Mutating a minibinder against RatA

The target is the ribosome association toxin RatA from an unclassified Cycloclasticus.

Target sequence: MSLSSGFFMPNKSLLRLTYIISLMLLFHAATLYASEPPSVVVNYVDGAYTSNVSATINAKPDDIYRLLTSYDQLNAFSRLIKTSRLLPDQNLLLRLKVCFAFICFDKQQTLALTISKHSIAGHIIPEHSDFKSGWMKWQLSGNNNMSVIQFSSELTPDFWVPPIIGPLLIQYKLKREAQYSIQQLELLSTKQI

Starting binder: QRLTLEELIEIAISVVKKVINNVDDDDDDDDDDDDDDKDDIRFMSVVIKAFAFAFVLYQQQQQ

A model of the two together, with the target as the first chain:
């Protein structure tokens, strides 16, 4: 790509440097204006599915916390949750619906919660769940303009999963649903509900 | 080059894992509507194609 110098260009090295600096400034401005996508890592090891999510959301932590603690309305941001309800013992009952195209599966997950100002943790109660074991944790931080969310989970099913194909499909779904939930948390929190 | 069925299956798994890892990268200029069924079908098609290809290669090696 050759440029004809027909303007006031006393030095080609200076012009190239100015051009490079301008491109770097444009690149930095674009990255600052567009929010970064969530970091979502899912794995399958020894029958257990792990998810690790890190995201920055353009909303206050208090607004995100309100959504995460609306225990009877968790399906507002999660498509995996068909219904959710907080029971008297701080046990969270989740009825899950997981679909792969037109085939859907209904599962139950009951979590014993530990709730604080900036985090929510839960451990699966196996006797009331379709899971042998598992846990989840949300952690929130940030300021009046943005939140940093960290979510981790591990789940071991107590149901048969087709070998090879099943774990791949489940990992795909966990990743897509995590991405969706982060987008919904941002959307719902910016509507100031 | 002759590969065992297990090796071909591992290659297919690796291909699918790369698709999973790239889901958040680029491929969404169209969107993200509420067409999750279409995305599920596309992913299932990738899985089917990867394992069907591995099976075809295995059978050709047996001849």
């Amino acid at each position: 790509m050759s440029l004809s110098s027909g303007f006031f260009m006393p030095n080609k090295s200076l012009l190239r440097l100015t051009y490079i600096i301008s491109l770097m400034l444009l690149f930095h401005a674009a990255t600052l204006y567009a929010s970064e996508p969530p970091s979502v890592v899912v794995n399958y090891v020894d029958g257990a599915y792990t998810s690790n999510v890190s995201a920055t959301i353009n909303a206050k932590p208090d607004d995100i916390y309100r959504l995460l603690t609306s225990y009877d309305q968790l399906n507002a941001f999660s498509r995996l949750i068909k219904t959710s309800r907080l029971l008297p013992d701080q046990n969270l009952l989740l009825r899950l619906k997981v679909c792969f195209a037109f085939i859907c599966f209904d599962k139950q997950q009951t979590l014993a919660l530990t709730i604080s100002k900036h985090s929510i943790a839960g451990h699966i109660i196996p006797e009331h769940s379709d899971f042998k074991s598992g846990w989840m944790k949300w952690q929130l931080s940030g300021n009046n303009n943005m939140s940093v969310i960290q979510f981790s989970s591990e789940l071991t099913p107590d149901f048969w999963v087709p070998p090879i194909i099943g774990p791949l499909l489940i990992q795909y779904k966990l990743k897509r649903e995590a991405q969706y939930s982060i987008q919904q948390l941002e959307l719902l929190s910016t509507k100031q509900i | 080059q002759r590969l065992t069925l297990e090796e071909l299956i591992e290659i297919a798994i690796s291909v699918v894992k790369k698709v999973i890892n790239n889901v958040d990268d680029d491929d969404d200029d169209d969107d993200d509507d509420d067409d999750d069924d279409k995305d599920d079908i596309r992913f299932m098609s990738v899985v089917i194609k990867a394992f069907a290809f591995a099976f075809v290669l295995y059978q050709q090696q047996q001849q």

All structures and effects reported here are computer predictions, not measurements.

The first mutant is D37->N, in the binder's second helix. The starting binder has no reliable pose, so D37 has no assignable contacts. Computed binding goes up, and this becomes the working design. N37 grazes target A101; a neutral amide may suit that nonpolar neighbor better than a carboxylate.

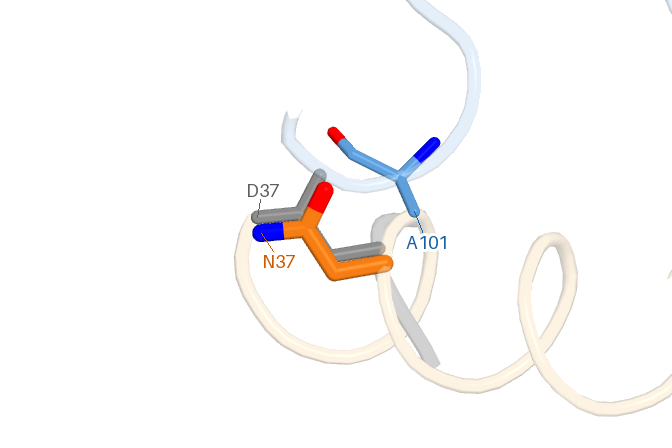
D37->N beside target A101, with the old side chain gray, the new one orange and target residues blue. In every panel, a dashed line is a polar contact in that particular model; some don't hold up in repeat predictions, and the text doesn't count them.

D29->V/D30->S replaces two loop aspartates that have no steady target contact. The mutant is predicted to bind better and is kept. V29 lightly touches target Y180 and Q183, and S30 brushes target R79 and Y180. Shedding charge may help the loop approach the aromatic ring, though neither mutation is isolated.

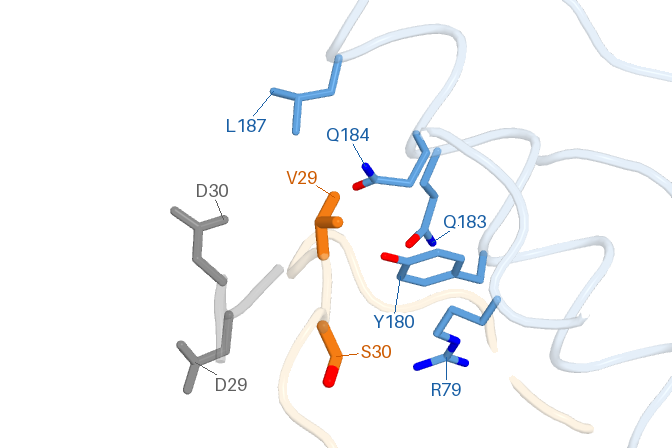
D29->V/D30->S with target R79, Y180 and Q183.

D26->E/F43->L pairs a loop residue lacking steady contacts with a second-helix phenylalanine that rests on target L169 and Y172. The predicted effect is strongly negative, and no dependable pose remains. Leucine probably fills that hydrophobic site less well, but E26 could contribute.

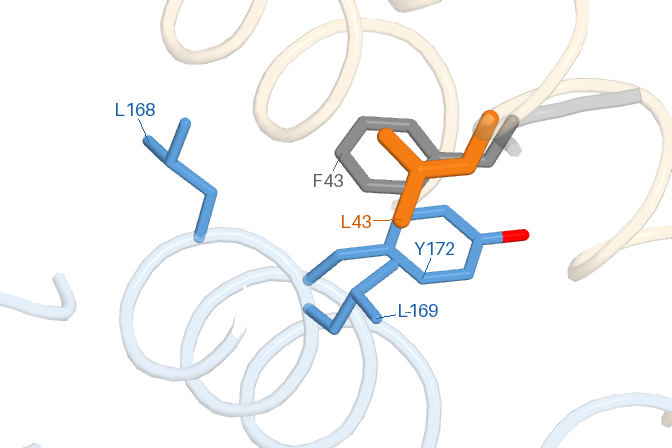
F43->L with target L168, L169 and Y172.

K17->W changes a first-helix lysine that lies against target L168 and hydrogen bonds to target Q171 and the V42 backbone. This mutant scores far below the working design and cannot be placed with confidence. The rigid indole likely cannot reproduce the reach and bonding of lysine's flexible, amine-tipped chain.

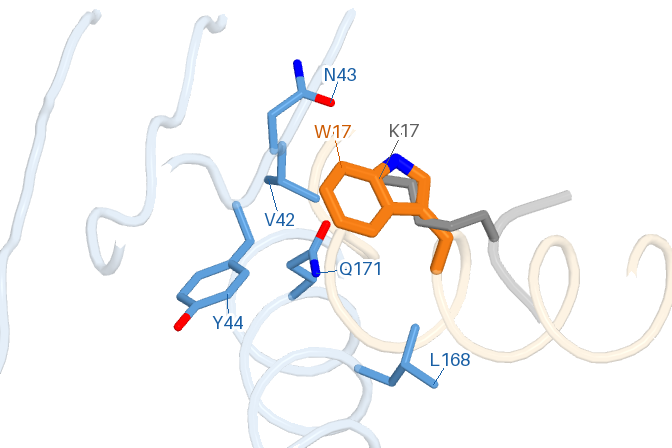
K17->W with target V42, N43, L168 and Q171.

K17->L/D39->G alters the same lysine along with second-helix D39, which packs and forms a salt bridge with target R176 and makes a backbone hydrogen bond to target Y172. Computed binding falls sharply, and the pose is uncertain. Leucine has no amine, while glycine gives up the charge and may loosen the helix; either could be responsible.

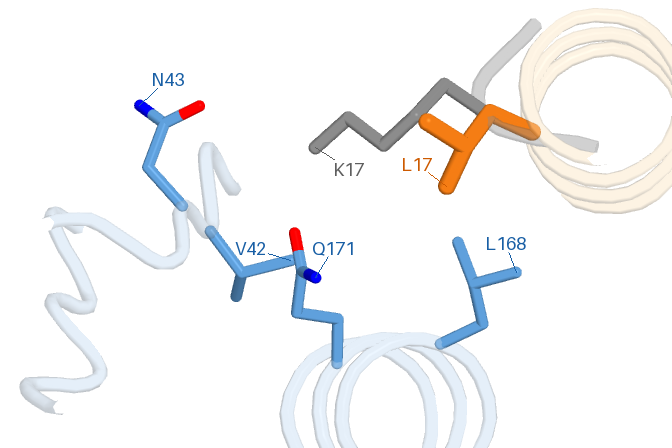
K17->L with target V42, N43, L168 and Q171.

In D24->G/Q62->N, the loop aspartate only grazes target Q179, and Q62, near the binder's C-terminus, has no steady contact. The mutant outperforms the working design in silico and replaces it. Contacts at both positions stay as they were, but binder D36 gains a salt bridge with target R176 and binder M44 leaves target F100. A more flexible loop may allow this adjustment.

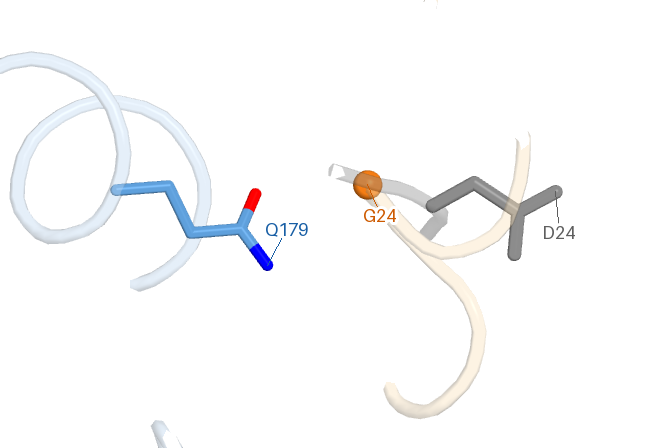
D24->G beside target Q179.

D40->V changes a second-helix aspartate that packs against target F100 and A101, hydrogen bonds to the A101 backbone and pairs with target K173. It is predicted to bind much worse. V40 keeps only the F100 contact, and the pose shifts. Binder D36 switches from target R176 to K173, and binder V23 and D39 lose contacts. The carboxylate seems to hold the helix in register, which valine cannot do.

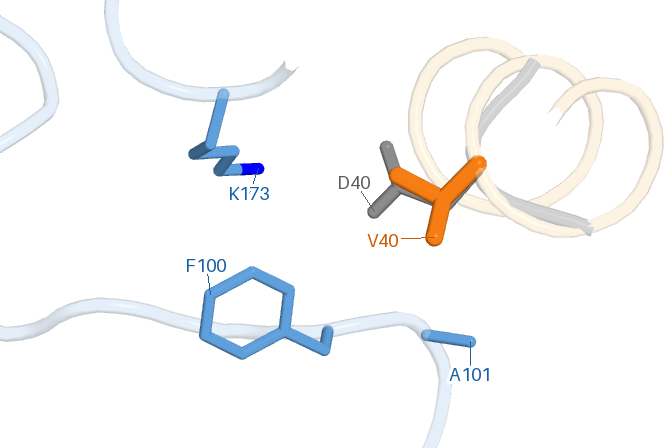
D40->V with target F100, A101 and K173.

Next is D28->K/N37->Q/A50->I. N37 now sits against target A101 and F102, while loop D28 and second-helix A50 have no steady partners. The predicted effect is positive, and all three mutations carry forward. Q37 keeps the same neighbors, and K28 and I50 remain off the interface. Binder K17 packs on target L168, and binder D36 gains a salt bridge with target K173. A better-formed helix or a less acidic loop could be the reason, but the credit cannot be divided.

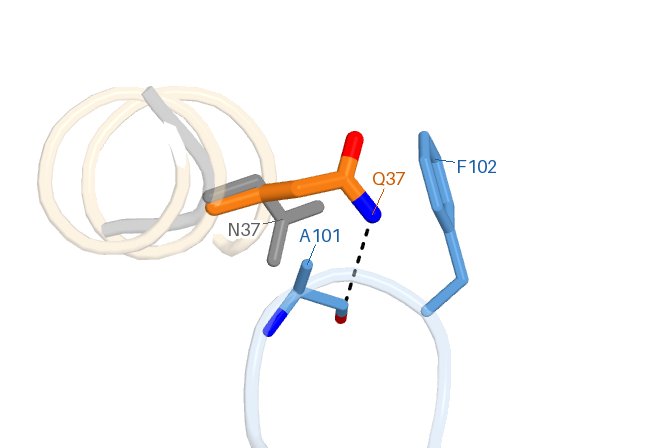
N37->Q with target A101 and F102.

D26->N/Q37->V/L57->M changes the glutamine lying on target A101 and F102, plus two residues without steady contacts, in the loop and second helix. Computed binding is about unchanged, so the working design stays. V37 keeps both neighbors, suggesting that an amide is not required there. N26 brushes target S35, while binder V29, S30 and D36 lose contacts at no evident net cost.

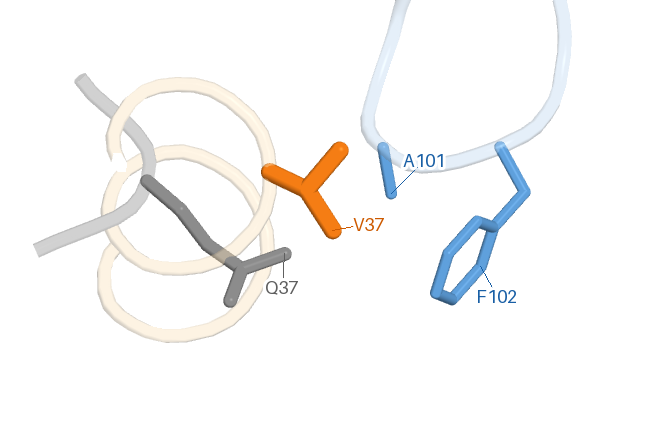
Q37->V with target A101 and F102.

V23->A/D27->G shortens two loop residues. V23 nestles against target Y172, K175 and R176, with a backbone hydrogen bond to target Q179; D27 has no steady contact. The mutant scores level with the working design and is not kept. A23 retains Y172 and the backbone bond, and G27 grazes target Q183. A new salt bridge from binder D25 to target K175 may offset the lost packing.

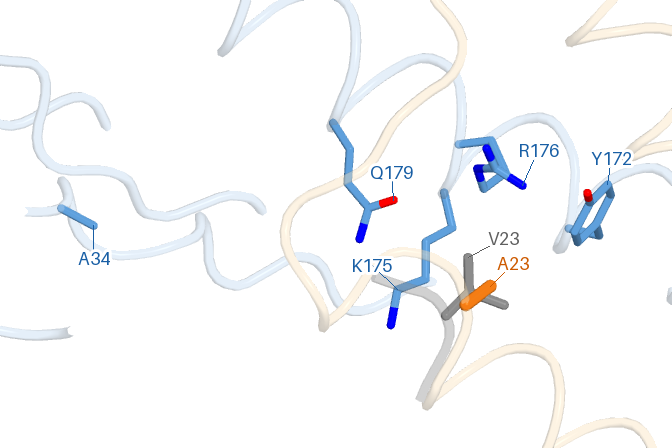
V23->A with target Y172, K175, R176 and Q179.

R2->L/D40->S combines an N-terminal residue lacking steady contacts with the aspartate that engages target F100, A101 and K173. It underperforms badly in silico and has no trustworthy pose. Serine, like valine, cannot form the salt bridge, so losing D40 is the likelier cause.

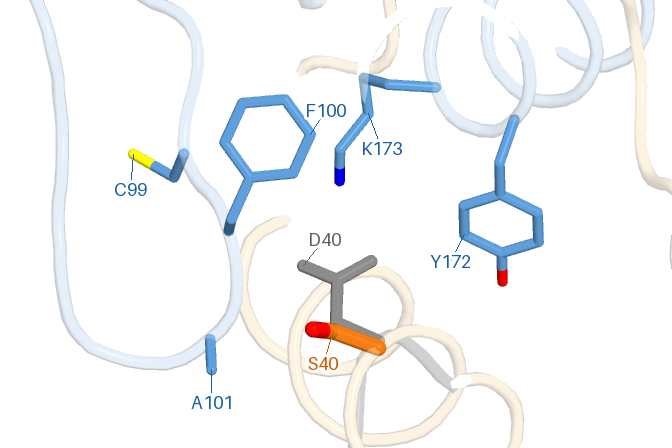
D40->S with target F100, A101 and K173.

V23->A alone trims the valine that rests on target Y172, K175 and R176. Computed binding goes down. A23 makes only backbone hydrogen bonds, to target K175 and Q179, and binder K17 loses its contacts with target V42 and L168. Valine's bulk probably helps seat the loop, although the earlier double mutant tolerates its loss.

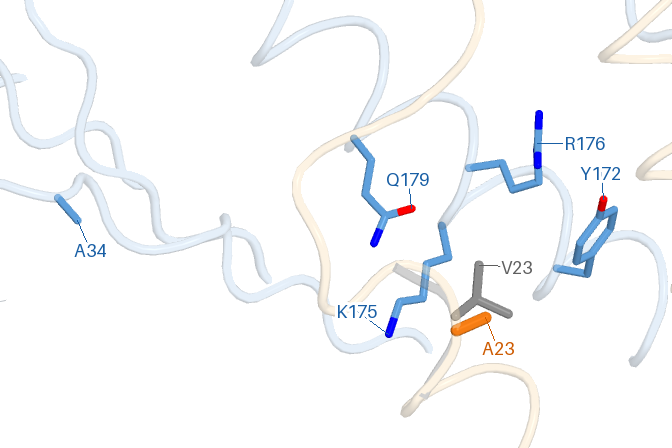
V23->A with target Y172, K175, R176 and Q179.

N21->A/V23->A pairs that mutation with one at first-helix N21, which makes a backbone hydrogen bond to target K175. The predicted effect is neutral, and the working design stays. A21 keeps the bond, A23 retains target Y172 and Q179, and binder F43 gains packing on target F100. Binder K17 loses its contacts here too, so their loss alone cannot explain the single mutant's drop. The cost of A23 appears to depend on its surroundings.

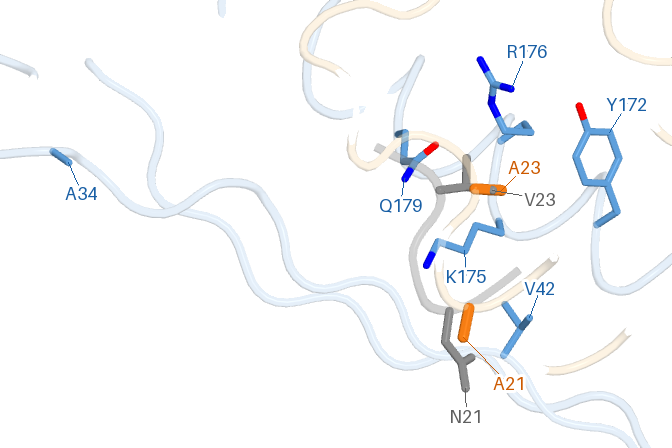
N21->A/V23->A with target Y172, K175 and Q179.

D31->G removes a loop side chain that just reaches target Y180. Computed binding holds steady, and the mutation is not kept. G31 lightly touches target R79 and Y180, and binder I41 gains packing on target A101. This aspartate appears to contribute little.

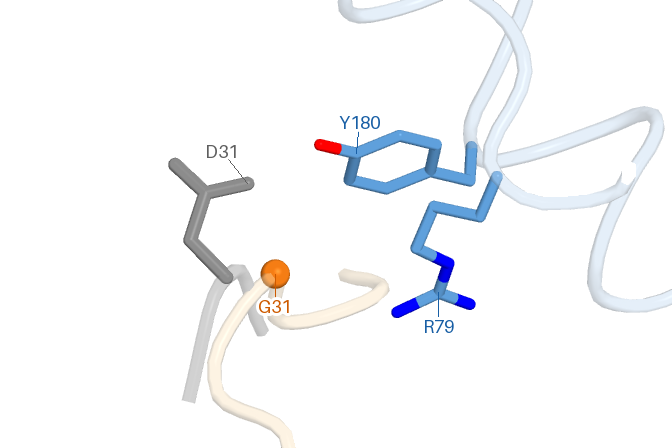
D31->G with target R79 and Y180.

I41->M/M44->R/V47->A changes three second-helix residues: I41 lies on target F102, M44 on target L169, and V47 grazes target I165. The mutant is predicted to bind far worse, with no credible pose. Placing charged arginine against a hydrophobic surface is a plausible cause, but the other mutations may also disturb packing.

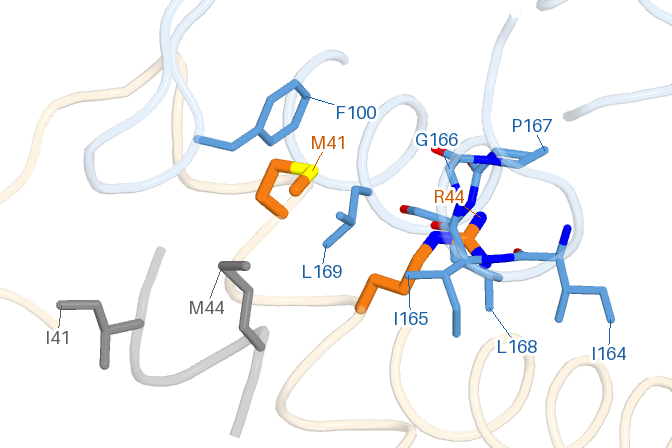
I41->M/M44->R with target F100, I165 and L169.

K18->Q/N21->D involves two first-helix residues; K18 has no steady contact, and N21 bonds through the backbone to target K175. It performs about equally in silico and is set aside. Q18 stays off the interface, and D21 keeps the bond, which apparently tolerates different side chains. Binder K17 trades its L168 packing and Q171 hydrogen bond for packing on target N43 and Q171.

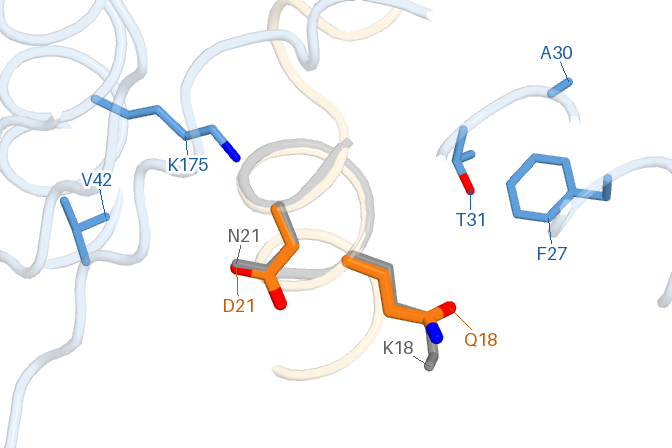
K18->Q/N21->D with target A30, V42 and K175.

K18->N/Q60->L changes one residue in each helix, neither with a steady target contact. Computed binding hardly moves, and the working design stays. N18 now packs against target A30, apparently adding little, while L60 remains clear of the target.

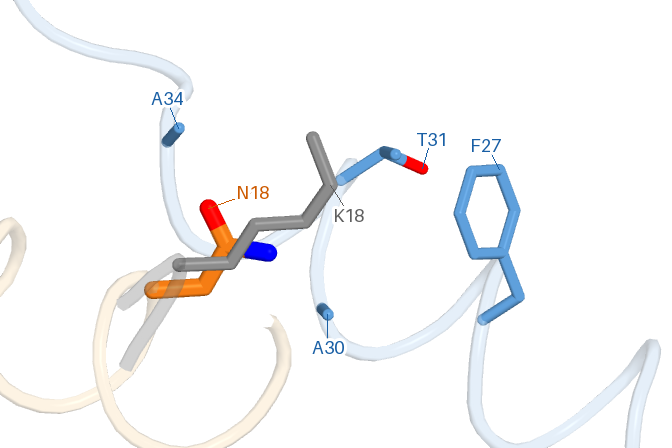
K18->N with target F27, A30, T31 and A34.

The best design overall is the working design, carrying D24->G/D28->K/D29->V/D30->S/D37->Q/A50->I/Q62->N. It is predicted to bind far better than the start, with a confidently modelled interface.

Final binder: QRLTLEELIEIAISVVKKVINNVGDDDKVSDDDDDDQKDDIRFMSVVIKIFAFAFVLYQQQNQ

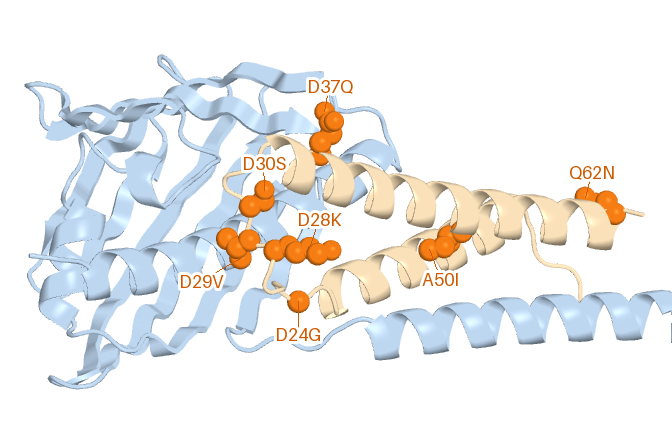
The final complex, with the target pale blue, the binder pale orange and side chains that differ from the start as orange spheres.

The predictions favor a binder that covers RatA's hydrophobic surface with nonpolar side chains. Binder I9, I13, V16, I20 and F51 together cover target I164, I165, L168 and Y172, though none is tested by mutation. Binder F43 and M44 rest on target L169, F43 also on Y172, and I41 on target F102. Shrinking or charging this group looks risky, although the evidence comes from combined mutations.

Around that core, the predictions favor specific polar partners: lysine at binder position 17 for target Q171 and the V42 backbone, and aspartate at 40 for target K173 and the A101 backbone. Nonpolar replacements at these positions are best avoided. Aspartate at 39, paired with target R176, also looks worth keeping, with less direct evidence. Valine is the safer choice at binder position 23, while 37 accepts neutral side chains beside target A101 and F102, and 18, 21 and 31 appear tolerant. Overall, the predictions favor fewer aspartates in and near the binder's loop while preserving those that pair with the target's basic residues.